Student: The target is an SseB family protein from Bradymonadales, possibly just one domain of it.

Target sequence: MAAQEIRDHLARAKRAPTTQNLETLWRAVFMLQAWYFLPATDAEGPSHPSVTLVEGQAWLLAFTNVRRVKEFARAAKRVNTKDEMFLLVLDPLQSIERIREAGEHIEGVIFNIGSDETFRTTTEALEGFARHFGLPLS

Starting minibinder, 76 residues: MRFPIKTPDGERYLIAAKSPESFAKALEEIFRASGGKSPKERKRYLLRFLRRYLDNFPDPDDEEAAKAVLDYLLSQ

Folding the sequences together gives this model.
């Protein structure tokens, strides 16, 4: 399962952050069919992924699967006025384009915040991985 | 495209996606996590839900996306 695969790769990369272990982790992340985001505001109108501050720096929140985003959204009480959990679902290419649009307003992206599977990277590094894996960034 | 979903166990979602594949994947994960139904039962439920949605004068912005998701699920 993709979720177990990412957990195992993350654990390996945390123990030994070699280039190969980081590449293996990020390859699995880019092989996901979708990344999940929580919009910052009400469900009406254009959706902008949530951003949070970590040590004074802004990070865009992303999730590798529904379980992770659901757990965070419930803990943070992130539902709209109709008691709906609003999810923005994008494939990796679409996701990176959206992350790039946040530009200088964020340092990068945090995956799976609020869990023991949390990991992050800067926007620049994320773009580097995407190019390395052959994604057609515009 | 934005698409409201109510799972069999009563959880409510609003899903925004830009491709039928990503949308269908999200729906499968949501229904699998909420009900424990078999893959075939989840697919049958989703097909019935989408057909009912399309039969009830859908929002034009969502109609094309819903048809694309329906076509994707039928091709699986």
């Amino acid at each position: 399962m993709a979720a177990q695969e990412i957990r195992d790769h993350l654990a390996r990369a945390k123990r030994a952050p070699t280039t190969q272990n980081l590449e293996t982790l990020w390859r699995a992340v880019f092989m996901l069919q979708a990344w999940y985001f929580l919009p910052a505001t009400d469900a009406e109108g254009p959706s902008h992924p949530s951003v949070t501050l970590v040590e004074g720096q802004a990070w865009l929140l992303a999730f590798t699967n529904v379980r992770r985003v659901k757990e965070f959204a419930r803990a943070a009480k992130r539902v709209n006025t109709k008691d709906e959990m609003f999810l923005l679902v994008l494939d990796p290419l679409q996701s990176i384009e959206r992350i790039r649009e946040a530009g200088e307003h964020i340092e990068g992206v945090i995956f799976n915040i609020g869990s023991d599977e949390t990991f992050r990277t800067t926007t620049e590094a994320l773009e580097g991985f995407a190019r390395h894996f052959g994604l057609p960034l515009s | 495209m934005r698409f409201p979903i109510k799972t069999p166990d009563g959880e409510r979602y609003l899903i925004a996606a830009k491709s039928p594949e990503s949308f269908a994947k999200a729906l499968e994960e949501i229904f699998r996590a909420s009900g424990g139904k078999s893959p075939k039962e989840r697919k049958r439920y989703l097909l019935r839900f989408l057909r009912r949605y399309l039969d009830n004068f859908p929002d034009p912005d969502d109609e094309e996306a819903a048809k694309a998701v329906l076509d994707y699920l039928l091709s699986q």

What is the site like?

Tutor: It centres on target strand residues M85 to L90, largely hydrophobic, with charged K70, R74, E84 and R98 around them. The binder's second strand pairs with that backbone, flanked by its first strand and first helix. Every structure and change in binding here is predicted, not measured.

Student: Binder L14 pairs with target M85 and L87 and rests against E84 and F86, while A17 grazes V89. How would L14I with A17V fare?

Tutor: Likely worse than the start, which remains the working design. No reliable pose emerges. Branching next to the backbone may fit poorly, but either mutation could be responsible.

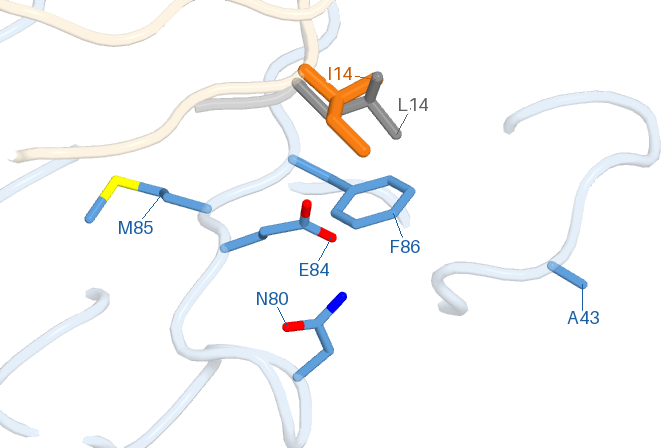
L14I beside target E84, M85 and F86, with the old side chain gray, the new one orange and target residues blue. Here and below, any dashes link polar atoms that lie close in one sampled model; the description keeps to bonds found in a majority of the models.

Student: In the first helix, S22 skims target V89, L90 and D91, and K25 lies against Q33. Tighter or looser after S22V and K25E?

Tutor: Tighter, by prediction, so both are kept. V22 settles against V89 and L90, and E25 still meets Q33. Covering hydrophobic surface with valine plausibly helps, though its share isn't isolated.

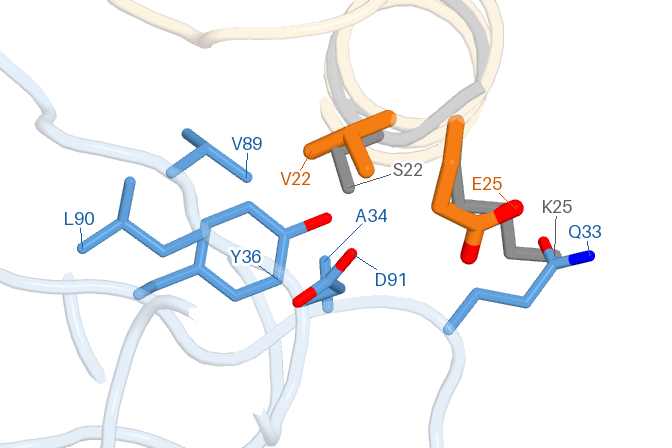
S22V and K25E near target Q33, V89, L90 and D91.

Student: Strand residue A16 pairs with target L87 and V89 and touches F86 and L88. Loop residue K18 touches L90 and Q94, near positive R98. Do A16E and K18E make the binder less sticky?

Tutor: No, it is predicted to be stickier, and both join the working design. Each glutamate forms a salt bridge with R98, E16 hydrogen-bonds to target S47, and binder R2 gains a bond to target D42's backbone. Turning repulsion into attraction probably helps.

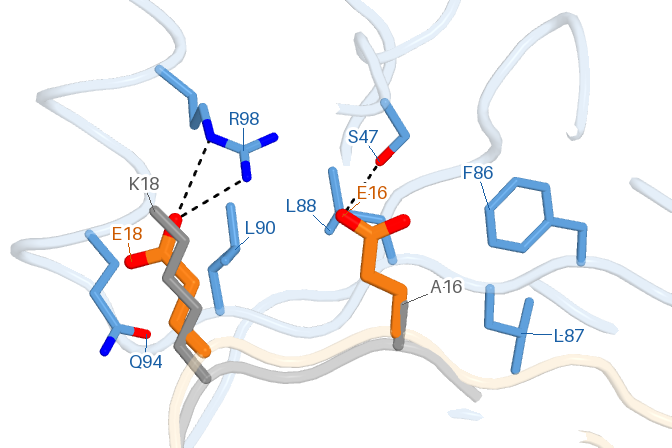
A16E and K18E near target S47, F86, L88, L90 and R98.

Student: E16 now reaches target S47 and R98, and helix residue A26 rests on V89. What do E16D and A26W do to complex formation?

Tutor: It is predicted to be strongly disfavoured, with no dependable pose. Aspartate may be too short to reach those partners, or tryptophan too large for alanine's space.

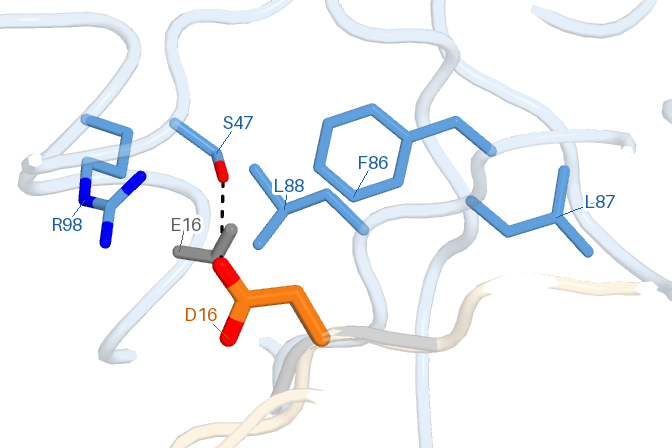
E16D near target S47, F86, L88 and R98.

Student: Y13 lies against target M85 and L87, beside the strand-pairing L14. Would Y13L with L14P hurt?

Tutor: Yes, they're predicted to hurt badly, and no convincing complex forms. Proline lacks the backbone NH needed for pairing, making it the likelier cause.

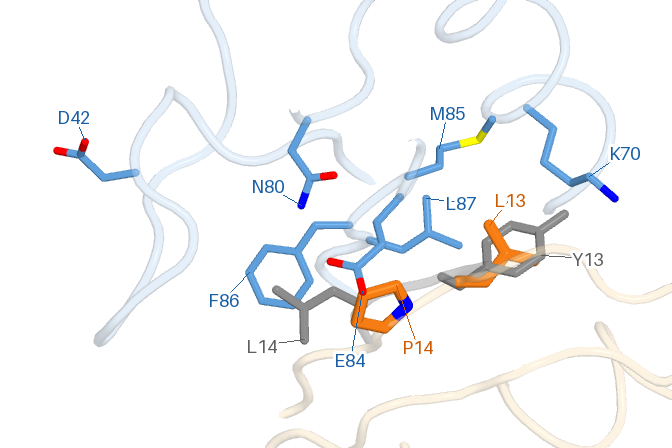
Y13L and L14P near target E84, M85, F86 and L87.

Student: Strand residue I15 shares target L87 with Y13. Is the Y13F, I15H mutant worse at binding than the working design?

Tutor: Yes, far worse in the prediction, and its placement is uncertain. Polar histidine may suit L87 poorly, while phenylalanine only removes a hydroxyl.

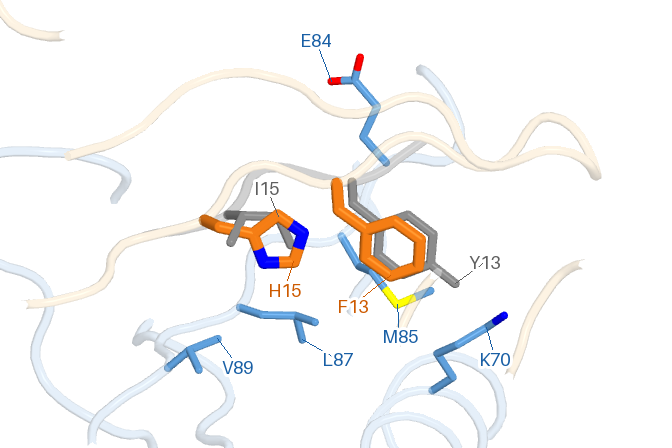
Y13F and I15H near target M85, L87 and V89.

Student: On the first strand, R2 hydrogen-bonds to the backbone of target D42, A43 and G45 and touches F86, while P4 brushes E84. How would R2L with P4H compare?

Tutor: Likely on par, so neither is adopted. L2 keeps only F86, H4 still brushes E84, and binder R12 loses its bond to target K82 and salt bridge with E84. Those polar links seem dispensable here, perhaps because water can replace them.

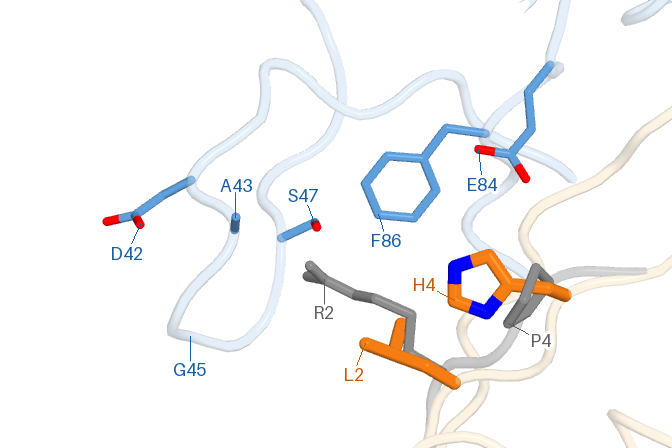
R2L and P4H near target D42, A43, G45, E84 and F86.

Student: R12 has those links to target K82 and E84 and pairs with M85, while I15 touches L87. Tighter or looser after R12Y and I15F?

Tutor: Much looser, as modelled, without a trustworthy pose. Since R12's links seemed dispensable, I suspect a ring fits badly at position 15, though tyrosine could also interfere.

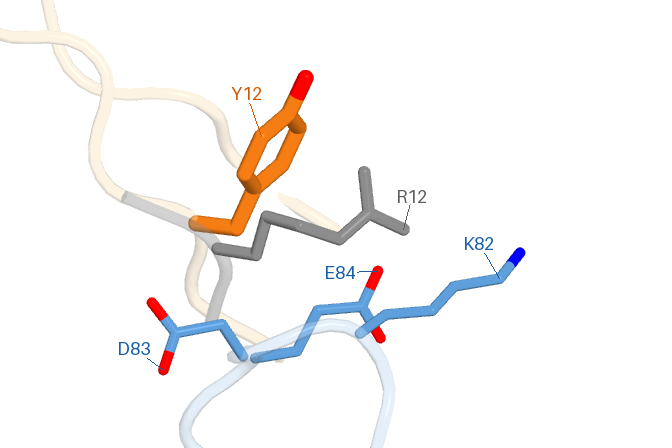
R12Y near target K82, D83 and E84.

Student: L14 sits against target E84 and F86, and E25 against Q33. Do L14W and E25N reduce stickiness?

Tutor: Yes, it is expected to be less sticky. W14 keeps the pairing and hydrogen-bonds to E84, but N25 hardly reaches Q33. Binder E29 gains target Y36 and N65, while R2 loses D42, A43 and F86. The large ring may crowd R2 out.

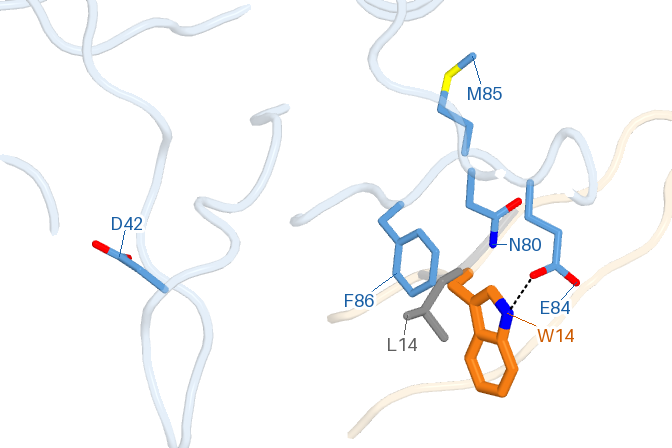
L14W near target D42, E84, M85 and F86.

Student: E18 touches target L90 and Q94 and bridges to R98, and helix residue I30 meets V66. What is the forecast for E18A with I30F?

Tutor: Complex formation is predicted to be heavily disfavoured. A18 retains only Q94, F30 still meets V66, and binder Y13 gains target K70. Losing R98 and L90 is a plausible cost, though the bulkier F30 may contribute.

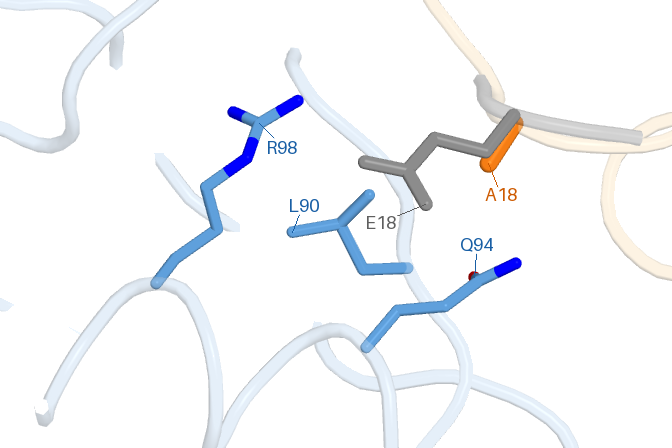
E18A near target L90, Q94 and R98.

Student: Would L14P with E18M hurt, given L14's pairing with target M85 and L87 and E18's bridge to R98?

Tutor: Yes, severely, according to the prediction, which finds no reliable pose. Proline probably disrupts the pairing, and neutral methionine cannot form a salt bridge.

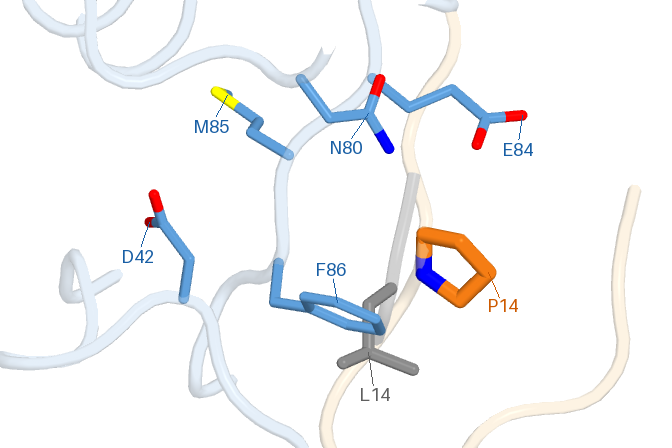
L14P near target E84, M85 and F86.

Student: Y13 touches target M85 and L87, while R52, in the second helix, has no lasting target contact. Is the Y13F, R52E mutant worse?

Tutor: No, it's predicted to be better, and becomes the working design. F13 keeps both contacts and adds target K70, while E52 stays off the interface. The less polar ring may sit better, or E52 may act indirectly. This also points to I15H as the earlier problem.

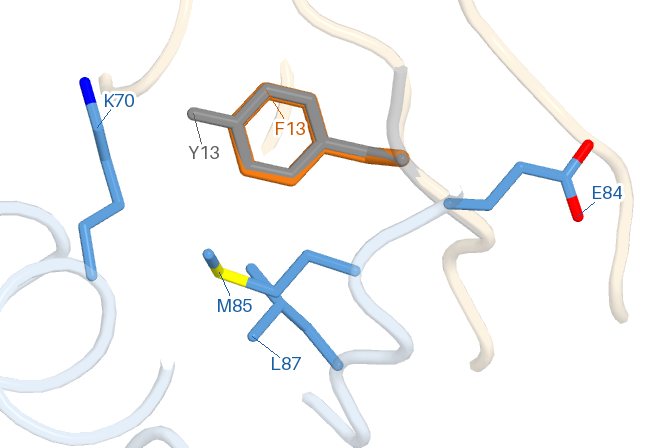
Y13F near target K70, M85 and L87.

Student: With L14 on target E84 and F86, and A26 on V89, how would L14V plus A26G fare?

Tutor: Likely far worse. V14 keeps leucine's partners, but G26 only skims target Y36 and V89. Despite gains elsewhere, binder R2 loses target D42 and F86, and R12 its bond to K82. Valine may fill the space less well, and glycine may loosen the helix.

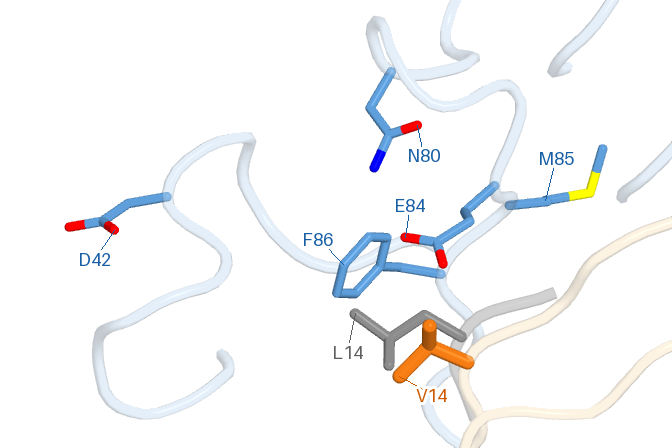
L14V near target D42, E84, M85 and F86.

Student: Loop residue D59 has no stable target contact, unlike L14 on E84 and F86. Tighter or looser after L14V with D59N?

Tutor: Much looser, by prediction. N59 stays away from the target and V14 keeps its partners, but R2 and R12 suffer the same losses. That repetition implicates valine.

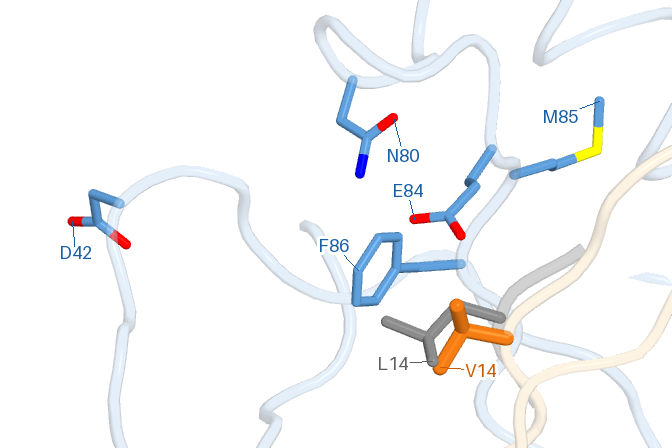
L14V alongside target D42, N80, E84 and F86.

Student: F13 touches target K70, M85 and L87, and L14 touches E84 and F86. Is the binder less sticky with F13H and L14I?

Tutor: Yes, it is computed to be far less sticky. H13 loses L87, I14 keeps its partners, and binder R2 loses target D42. A smaller, polar ring probably covers this hydrophobic patch poorly, and isoleucine may add to the cost.

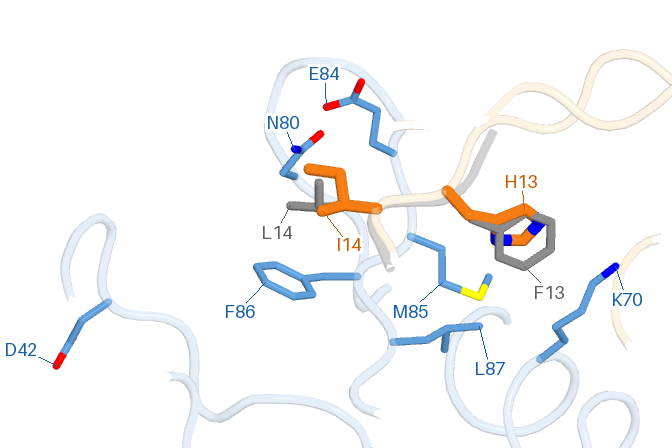
F13H and L14I near target K70, M85, F86 and L87.

Student: R2 holds the target's D42, A43, G45 and F86, and A26 rests on V89. How do R2A and A26M affect complex formation?

Tutor: It is predicted to be strongly disfavoured, with no credible pose. Leucine was tolerated at position 2, so crowding by methionine is my suspicion, although alanine may also leave F86 uncovered.

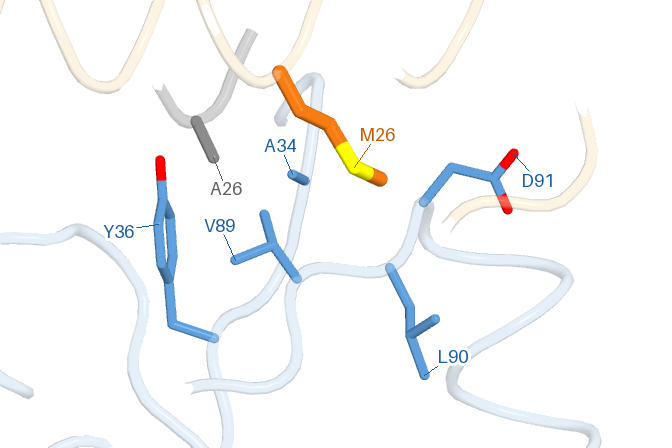
A26M near target A34, Y36 and V89.

Student: Loop residue S19 makes no regular target contact, while L14 meets E84 and F86. Would L14V with S19T hurt?

Tutor: Yes, they're predicted to hurt, though less than the other valine-14 mutants. V14 keeps its partners and T19 grazes target Q94. Binder R2 again loses target D42 and F86, and E16 loses F86. Leucine may support its neighbours' packing, but the contacts don't explain the milder loss.

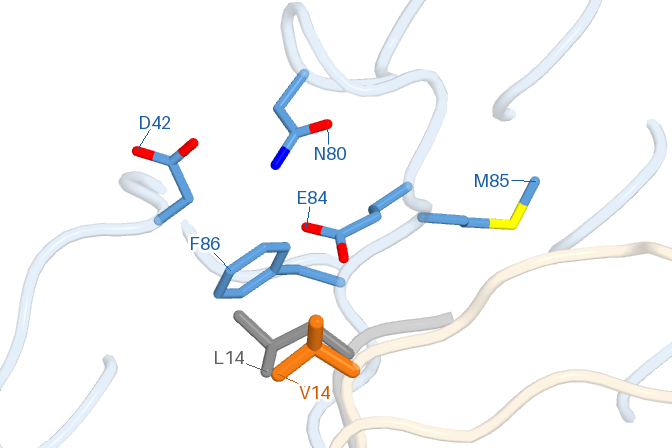
L14V with target D42, N80, E84 and F86.

Student: E16 pairs with target L87 and V89 and bonds to S47, while E18 bridges to R98. Is the E16P, E18K mutant worse?

Tutor: Yes, predicted to be far worse, with no reliable pose. Proline likely breaks the pairing, and lysine would put positive charge back near R98.

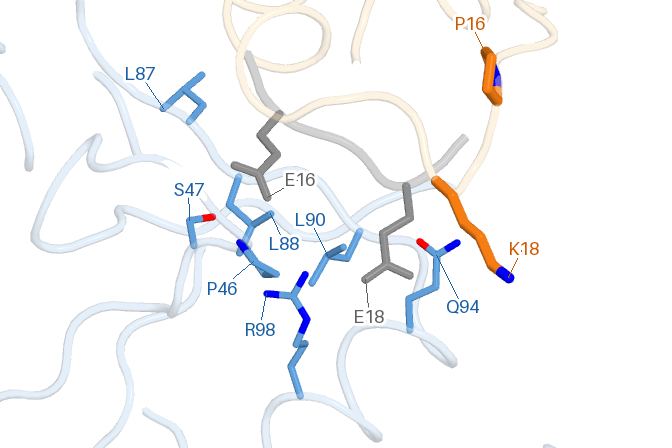
E16P and E18K, laid onto the earlier design's pose, near target S47, L87, L88 and R98.

Student: Which design comes out best?

Tutor: The one carrying Y13F, A16E, K18E, S22V, K25E and R52E. It is predicted to bind far better than the start, with a confidently modelled interface.

Final sequence: MRFPIKTPDGERFLIEAESPEVFAEALEEIFRASGGKSPKERKRYLLRFLREYLDNFPDPDDEEAAKAVLDYLLSQ

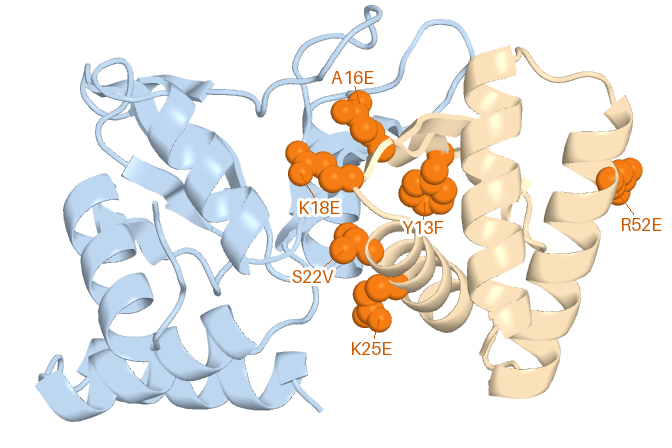
The final complex, with the target pale blue, the binder pale orange and side chains that differ from the start as orange spheres.

Student: So what does this target want from a binder?

Tutor: The predictions favor unbroken backbone pairing from binder positions 12, 14 and 16 to target M85, L87 and V89. Hydrophobic side chains line that strand: phenylalanine at 13 over M85 and L87, leucine at 14 against F86, and isoleucine at 15 on L87. The helix adds valine at 22 and a small alanine at 26 around V89.

At the edges, they favor glutamate at 16 for target S47 and at 18 for R98. Binder E11's bridges to K70 and R74 persist but are untested, and position 2 can accept leucine.

Mutations came in pairs, so individual blame is an inference. Still, the predictions argue against proline in the paired strand, valine, isoleucine or tryptophan at 14, histidine at 13, rings at 15, bulky residues or glycine at 26, and positive charge facing target R98.